Client: How can a small protein grip a site that mixes greasy aromatic side chains, an exposed strand edge and charged loops? My target is a bacterial lipocalin-like domain-containing protein.

Target: MTHKLFILFCLFTLACTTTPEERPAIEGTWSLDAFSWSGPDTVIVVEPAQPGIFIFDEAGYSIQWSPIREPRTPFGNLSQPTDEEIIAGFRSVIFNAGNVSYTDSTLNTTARIAKVPGFEGGQQFYEYSISDEDVLTLSMVDETYPNGDKPDWAGKWVTTYTLKRLE

Starting 67-residue binder: MKKTKIFRFVIPPPPDDSDEPAQRITVEVPADATKEDAIELLKILFKSIGASIDPVTVEEPVKEVEE

Predicted structure:
Amino acid sequence: MTHKLFILFCLFTLACTTTPEERPAIEGTWSLDAFSWSGPDTVIVVEPAQPGIFIFDEAGYSIQWSPIREPRTPFGNLSQPTDEEIIAGFRSVIFNAGNVSYTDSTLNTTARIAKVPGFEGGQQFYEYSISDEDVLTLSMVDETYPNGDKPDWAGKWVTTYTLKRLE
Amino acid sequence: MKKTKIFRFVIPPPPDDSDEPAQRITVEVPADATKEDAIELLKILFKSIGASIDPVTVEEPVKEVEE
Repeated sequence: MTHKLFILFCLFTLACTTTPEERPAIEGTWSLDAFSWSGPDTVIVVEPAQPGIFIFDEAGYSIQWSPIREPRTPFGNLSQPTDEEIIAGFRSVIFNAGNVSYTDSTLNTTARIAKVPGFEGGQQFYEYSISDEDVLTLSMVDETYPNGDKPDWAGKWVTTYTLKRLE
Repeated sequence: MKKTKIFRFVIPPPPDDSDEPAQRITVEVPADATKEDAIELLKILFKSIGASIDPVTVEEPVKEVEE
């Protein structure tokens, strides 16, 4: 009698430890479509944006995009660029990747690698929404440097990305 | 209530890639701003993300915007 109740109890405890969750809507791969800057009395919209890929999941995030219109100019020799080619290449791409946390409406990143030397360990704070058409609106509302200080623009400018789901 | 106006700029596609769309930049600024103010602001903001641009003006200010 007691061993049958014990077996049933063990099955219930195992079932209680494995509850599948739906994948959060923010997770996946997103293609950049446009971006904007908003200040107190100023709005700047850039559309279309150049190609960009934003990736979010529980293991981490990766953001890379090009802010310039022109296709990236190839180096004359891919393994031996000139200093001018290196400077142009640096200016043609924005990236960071690392750890991420999110809720239904917020997303926070901690960079492990970034375009800007010295930003590793820095944090960016986003608010987001996803439309019924799978359009992600992602607004960077704050940033901290690795030492905890903030850039001069913090609290004055909001950068907003408009993205469409790839997967 | 504050009044604004809109400047529009175009960055044309490269000459050897005519199928690429032009990039459009819409700048809404205070009504007393000049075109030069809008261009300077664009240069500052693109520089803040490590980029530079040379926008080509295609239109005059088209209207004031009231909020």

Consultant: The structures and outcomes here are all computed, and none has experimental confirmation. The binder starts with its second strand paired to target V43, V45 and E47, its helix against target W37, W65 and W157, and a loop beside target R69 and P71.

Client: If F46D, I49E and A51F were the only changes, would binding stay the same?

Consultant: No, predicted binding falls sharply, with no reliable pose. In the binder's helix, F46 packs against target F35, W37 and V46, and I49 against W37, W65, P67 and I94. Binder A51, in the following loop, touches target P67. Burying two carboxylates in this oily patch is probably costly. The starting design remains the current lead.

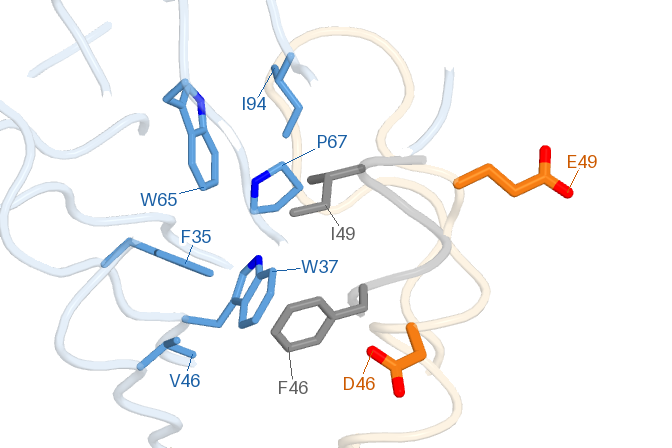
I49E and F46D on the earlier pose near target W37 and W65, with old side chains gray, new ones orange and target residues blue. Throughout, dashed lines are the polar contacts of just the one model drawn; some don't hold up in repeat predictions, and the text doesn't count them.

Client: Do P21R, E28R and A51P hold the target more firmly?

Consultant: No, far less firmly in the prediction, which finds no dependable pose. Binder loop residue P21 and strand residue E28 form backbone hydrogen bonds to target R69 and V43. Proline at 51 may distort the helix exit, but these replacements cannot be separated here.

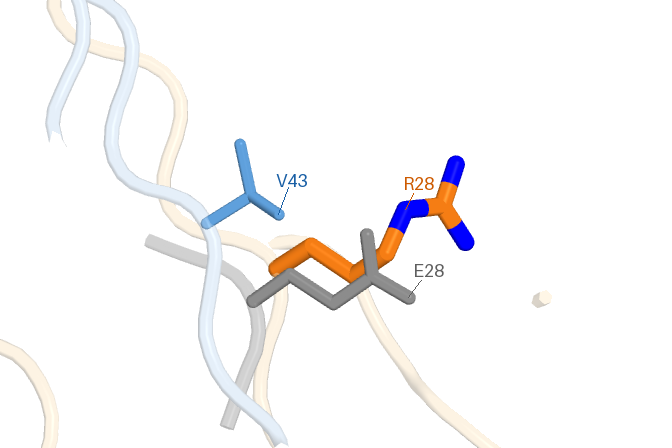
E28R beside target V43.

Client: Up, down or flat: binding after A22G, Q23T and L45Q?

Consultant: Up, as modelled. Binder loop position 22 hardly touches the target either way. On the strand, T23 keeps the hydrogen bond to target P48's backbone but leaves V46. In the helix, Q45 retains leucine's contacts with target W37 and W157 and adds I44, while binder F46 gains target P67. Better helix seating may outweigh two lost hydrogen bonds to target R69. This candidate becomes the current lead.

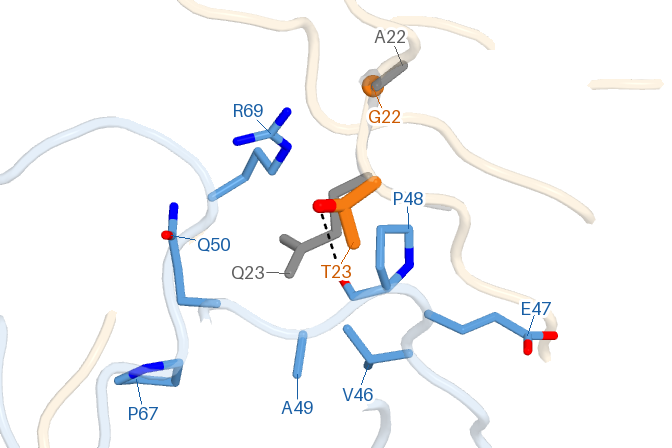
Q23T and A22G near target V46, P48 and R69.

Client: Do R24P, E28K and I49V weaken the interaction?

Consultant: Yes, greatly, according to the prediction, and no convincing pose emerges. Binder R24 and E28 pair with target E47 and V43. Proline removes a backbone hydrogen-bond donor and valine shortens the side chain against target W37 and W65; either could contribute.

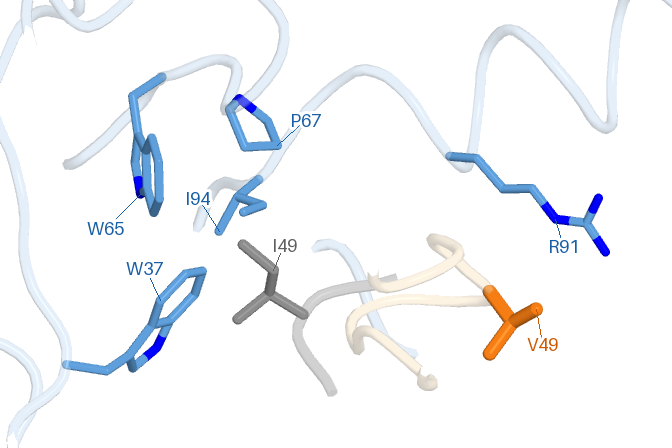
I49V on the earlier pose near target W37, W65 and I94.

Client: What do L41K, I49M and A51W do to the strength of the complex?

Consultant: They are predicted to weaken it. Binder helix position 41 goes from marginal contact to a salt bridge with target D41, and W51 reaches target I68, R91 and S92. However, M49 loses target I94 and the backbone hydrogen bond to K115. Flexible methionine may fill that pocket less well than branched isoleucine.

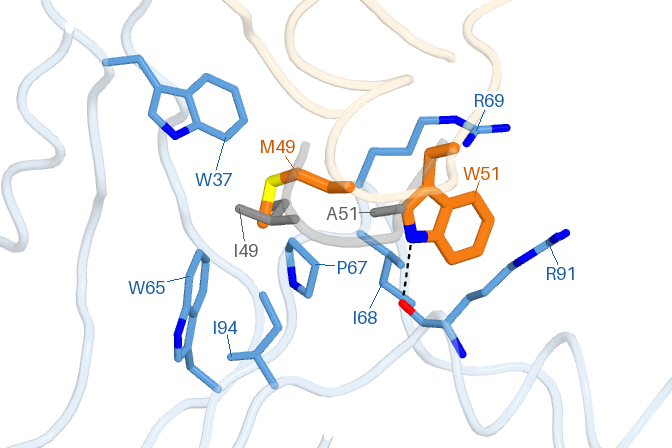
I49M and A51W near target W65, I68, R91 and I94.

Client: With only I11Y, R24K and E28H, would binding be unchanged?

Consultant: No, it is expected to decrease. Y11, on the binder's first strand, now rests against target R69. K24 and H28 preserve the pairing with target E47 and V43, and H28 adds packing on V43. These contacts do not explain the decline.

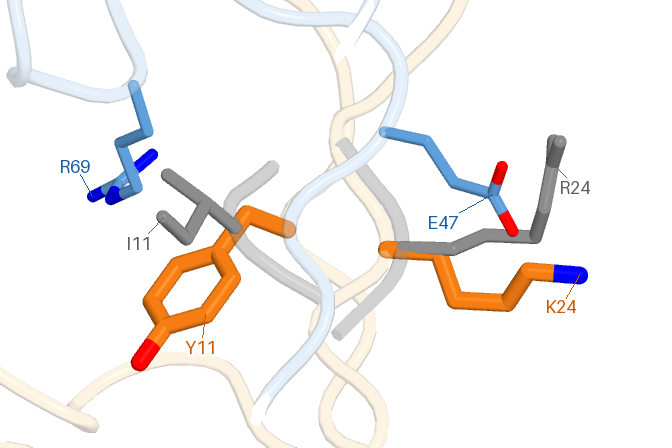
R24K and I11Y beside target E47 and R69.

Client: I'm curious whether P21R, E28R and L42V give a firmer hold.

Consultant: No, the predicted hold is about as firm, so the current lead stays. Binder position 21 loses only a glancing contact, R28 still pairs with target V43, and helix residue V42 meets target I44 as leucine does. Tolerance of both arginines here casts suspicion on A51P in the earlier candidate containing them.

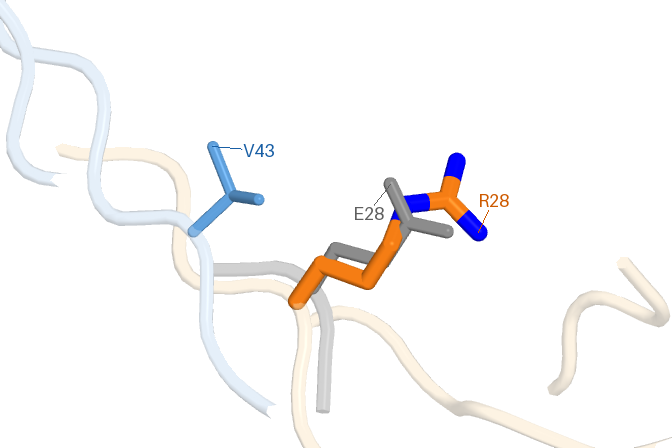
E28R next to target V43.

Client: Up, down or flat after P12I, E28K and I49L?

Consultant: Far down, in the prediction. Binder loop residue I12 packs on target R69 and E70, where proline only grazes E70. K28 and L49 keep their predecessors' contacts, while binder P14 leaves target P71. Losing proline may loosen the loop, but the contacts hardly explain so large a drop.

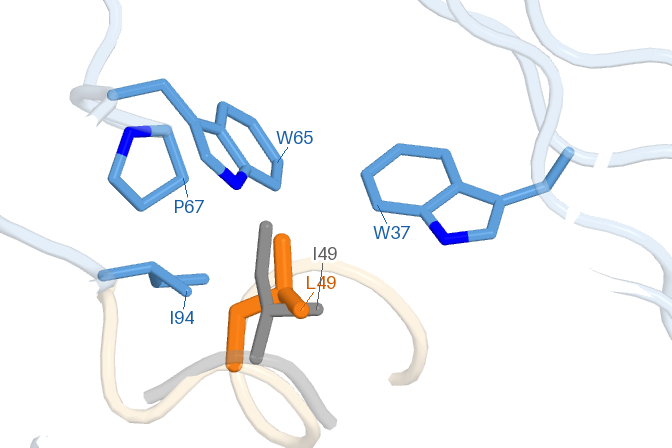
I49L among target W37, W65, P67 and I94.

Client: Do L42A, F46Y and A51V loosen the complex?

Consultant: Yes, the modelled interaction is much weaker. Binder A42 scarcely reaches target I44, Y46 loses target P67, and V51 picks up I68. Binder I25 and I49 also lose target V46 and W65. A smaller side chain and an added hydroxyl plausibly disturb the helix's hydrophobic fit.

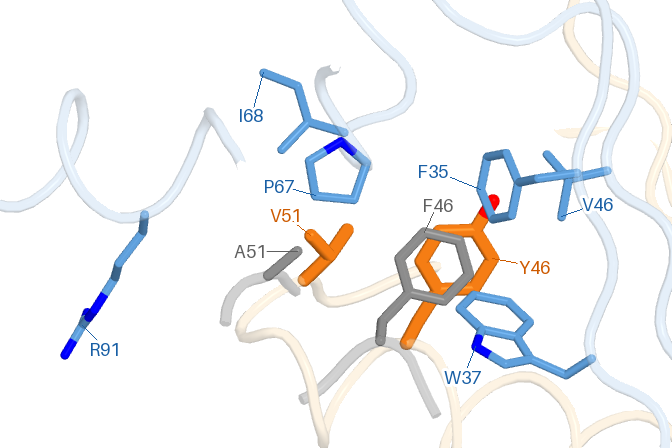
F46Y and A51V near target F35, W37, P67 and I68.

Client: What is the effect of D17H, R24P and A51Y?

Consultant: They strengthen the predicted complex. Binder loop position 17, previously without a steady partner, packs on target E70 and P71, and neighboring D16 hydrogen-bonds to target T73. P24 trades pairing with target E47 for packing on P48, so proline can fit here. Y51 spreads across target P67, I68, R91 and S92, a surface alanine barely reaches. The added coverage may outweigh losses at target F35 and K115. All three carry forward into the current lead.

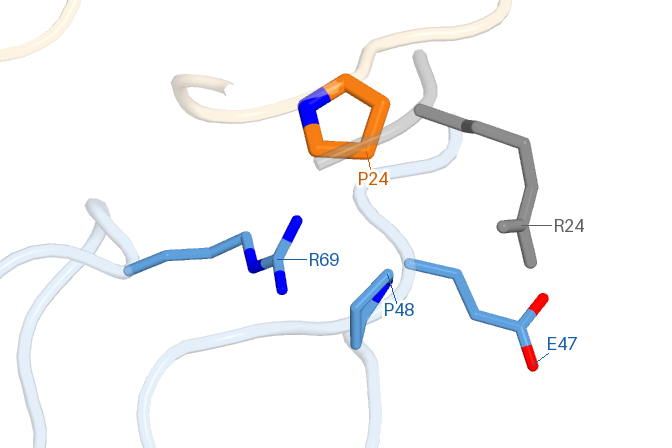
R24P near target E47, P48 and R69.

Client: Would K2R, K35Q and I49V leave binding as it is?

Consultant: No, computed binding decreases. Binder positions 2, near the N-terminus, and 35, in the helix, have no steady target contact before or after. V49 keeps isoleucine's packing partners with one carbon fewer, so a looser fit is plausible, though the binder's loop also loses contacts at target E70 and T73.

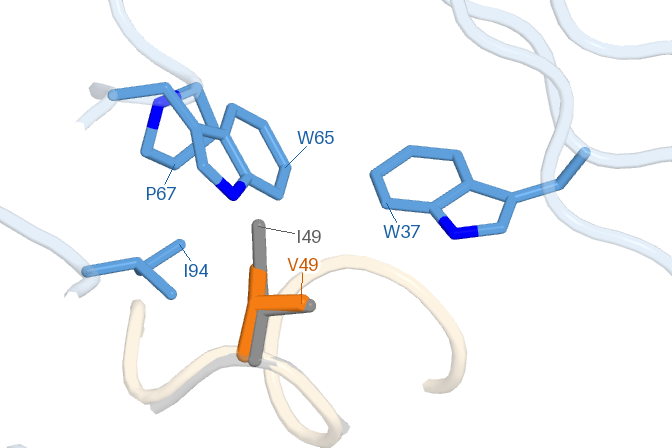
I49V among target W37, W65, P67 and I94.

Client: Is the target held more firmly with V27A, Q45K and I49R?

Consultant: No, far less firmly as predicted, without a trustworthy pose. Binder strand residue V27 and helix residue Q45 both cover target I44, and Q45 and I49 flank target W37. Trimming the valine and pushing positive charges into this patch probably spoils its packing.

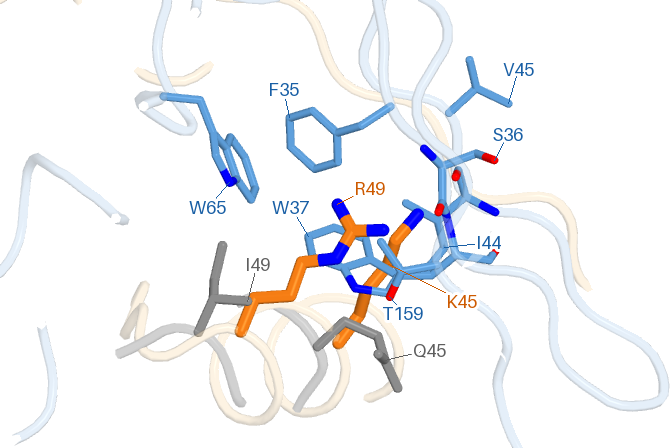
I49R and Q45K on the earlier pose near target W37, I44 and W65.

Client: Up, down or flat with H17Y, G22F and L42F?

Consultant: Steeply down, with no reliable predicted pose. Binder H17 lies on target E70 and P71, G22's backbone hydrogen-bonds to E70, and L42 meets target I44. The larger rings may crowd these contacts, and phenylalanine also restricts a backbone that glycine leaves flexible.

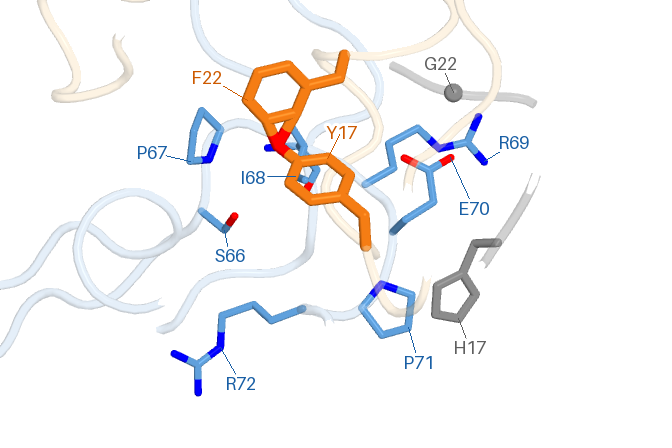
H17Y and G22F on the earlier pose near target R69, E70 and P71.

Client: Do P21R, I25V and Y51P weaken the interaction?

Consultant: Yes, severely in the model, which settles on no clear pose. Binder P21 and strand residue I25 only brush the target, whereas Y51 covers target P67, I68, R91 and S92. Losing that ring for a rigid proline is the likeliest cause.

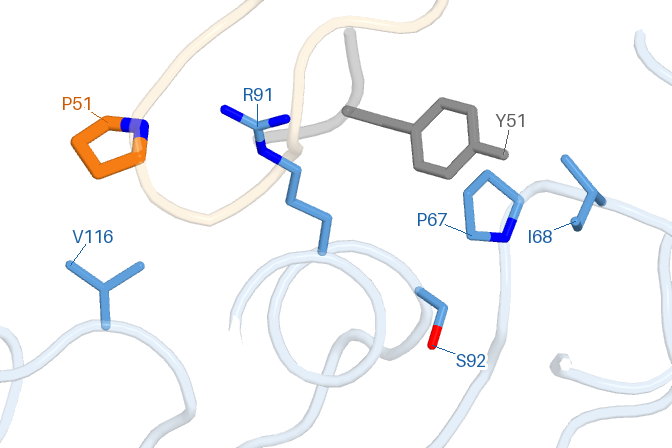
Y51P on the earlier pose near target P67, I68, R91 and S92.

Client: What do P14Y, T26P and G50D do to the complex?

Consultant: They greatly weaken it in the prediction, leaving its arrangement uncertain. Binder loop residue P14 touches target E70, T26 pairs with target V45, and G50, just past the helix, skims target R91 and K115. Proline mid-strand probably disrupts pairing, and replacing glycine may strain the turn.

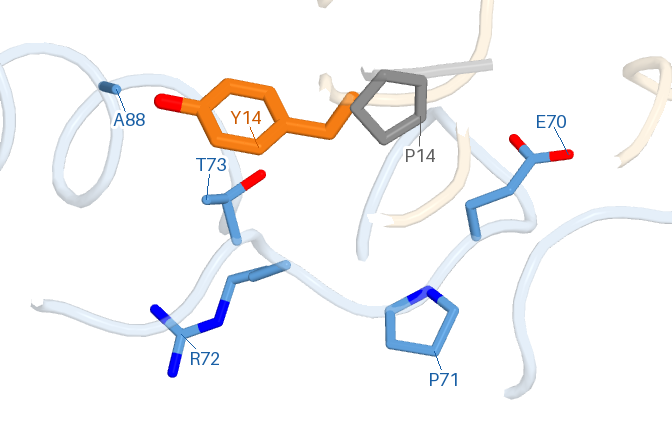
P14Y on the earlier pose near target E70, P71 and T73.

Client: If H17Y, G22A and Y51P were the only differences, would binding hold steady?

Consultant: No, predicted binding drops heavily and the binder shifts. Its Y17 and A22 no longer hold target E70, and P51 lies against target V116, F119 and Y145 instead of tyrosine's patch. Losing two anchoring regions together may explain the move.

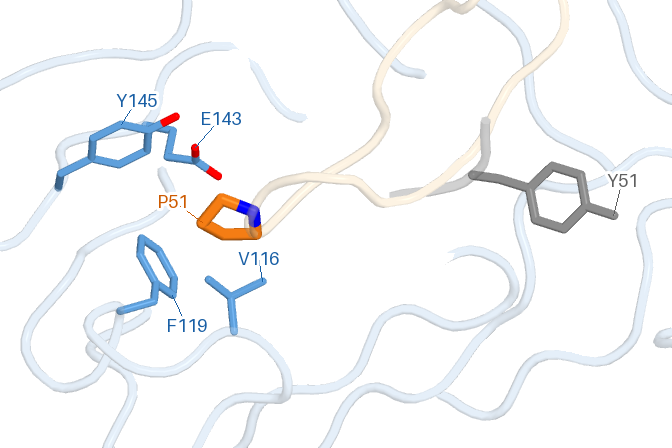
Y51P near target V116, F119 and Y145, with the old binder laid onto the new pose.

Client: I'd like to know whether D16E, I25V and S52E give a firmer grip.

Consultant: Yes, a firmer one is predicted. The binder's longer E16 keeps the hydrogen bond to target T73, adds one to its backbone and reaches P74. V25 settles on target V46, which isoleucine only brushes. Loop position 52, formerly without a steady partner, forms a salt bridge with target R91. Any of these could help, and all join the current lead.

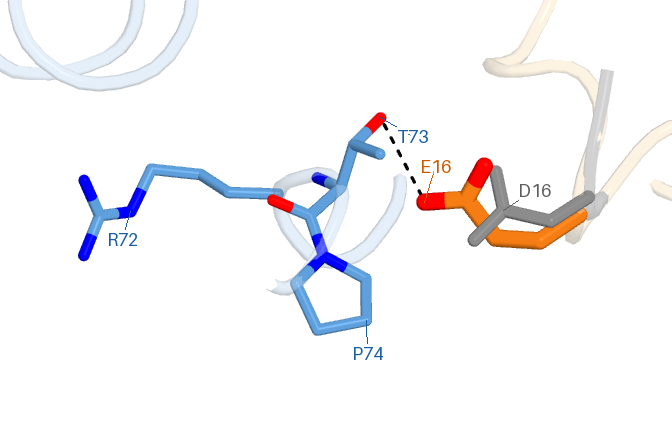
D16E beside target R72, T73 and P74.

Client: Up, down or flat after E16Q, V25M and E28V?

Consultant: Down, as computed. Binder Q16 keeps only the hydrogen bond to target T73's side chain, perhaps because an amide accepts hydrogen bonds less readily than a carboxylate. M25 still meets target V46 and V28 still pairs with V43, but binder I49 loses target W65.

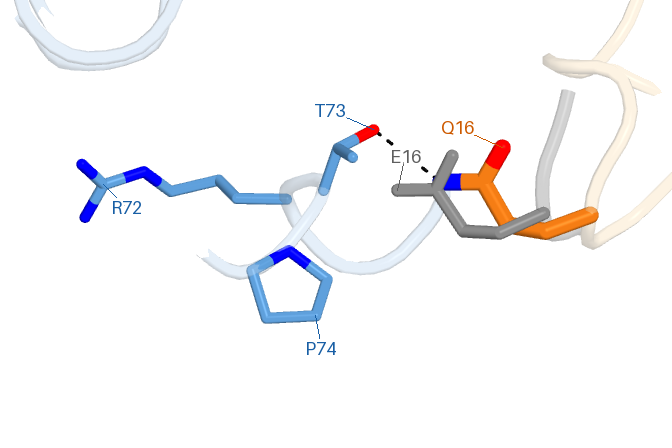
E16Q beside target R72, T73 and P74.

Client: Which design is best overall, and what does this target want?

Consultant: The current lead, with D16E, D17H, A22G, Q23T, R24P, I25V, L45Q, A51Y and S52E. Its interface is confidently modelled, and its predicted binding far exceeds the starting design's.

Final sequence: MKKTKIFRFVIPPPPEHSDEPGTPVTVEVPADATKEDAIELLKIQFKSIGYEIDPVTVEEPVKEVEE

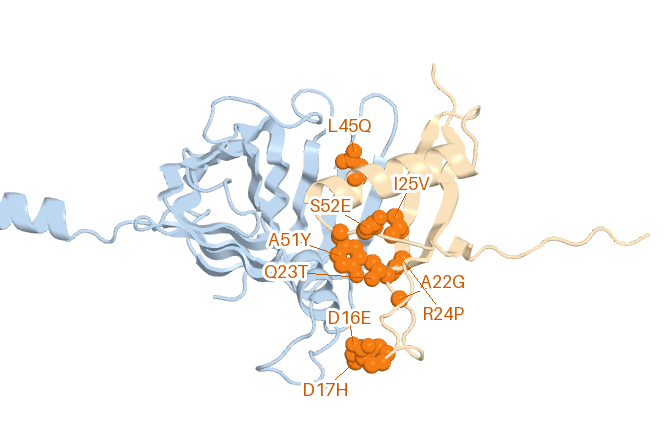
The final complex, with the target pale blue, the binder pale orange and side chains that differ from the start as orange spheres.

Consultant: The predictions favor a hydrophobic center, with binder F46 and I49 against the target's W37 patch, neutral Q45 alongside, and V27 and leucine or valine at 42 covering target I44. They favor backbone pairing from binder 26 and 28 to target V45 and V43, with some side-chain freedom at 28. Around the edge, they favor binder Y51 over target P67 and I68, acidic residues at 16 and 52 facing target T73 and R91, and H17 and flexible G22 beside target E70.

They argue against charges at binder 45, 46 or 49, any tested substitute for I49, proline at 26 or 51, and bulk at 22. Because the replacements come in groups, each preference remains an inference.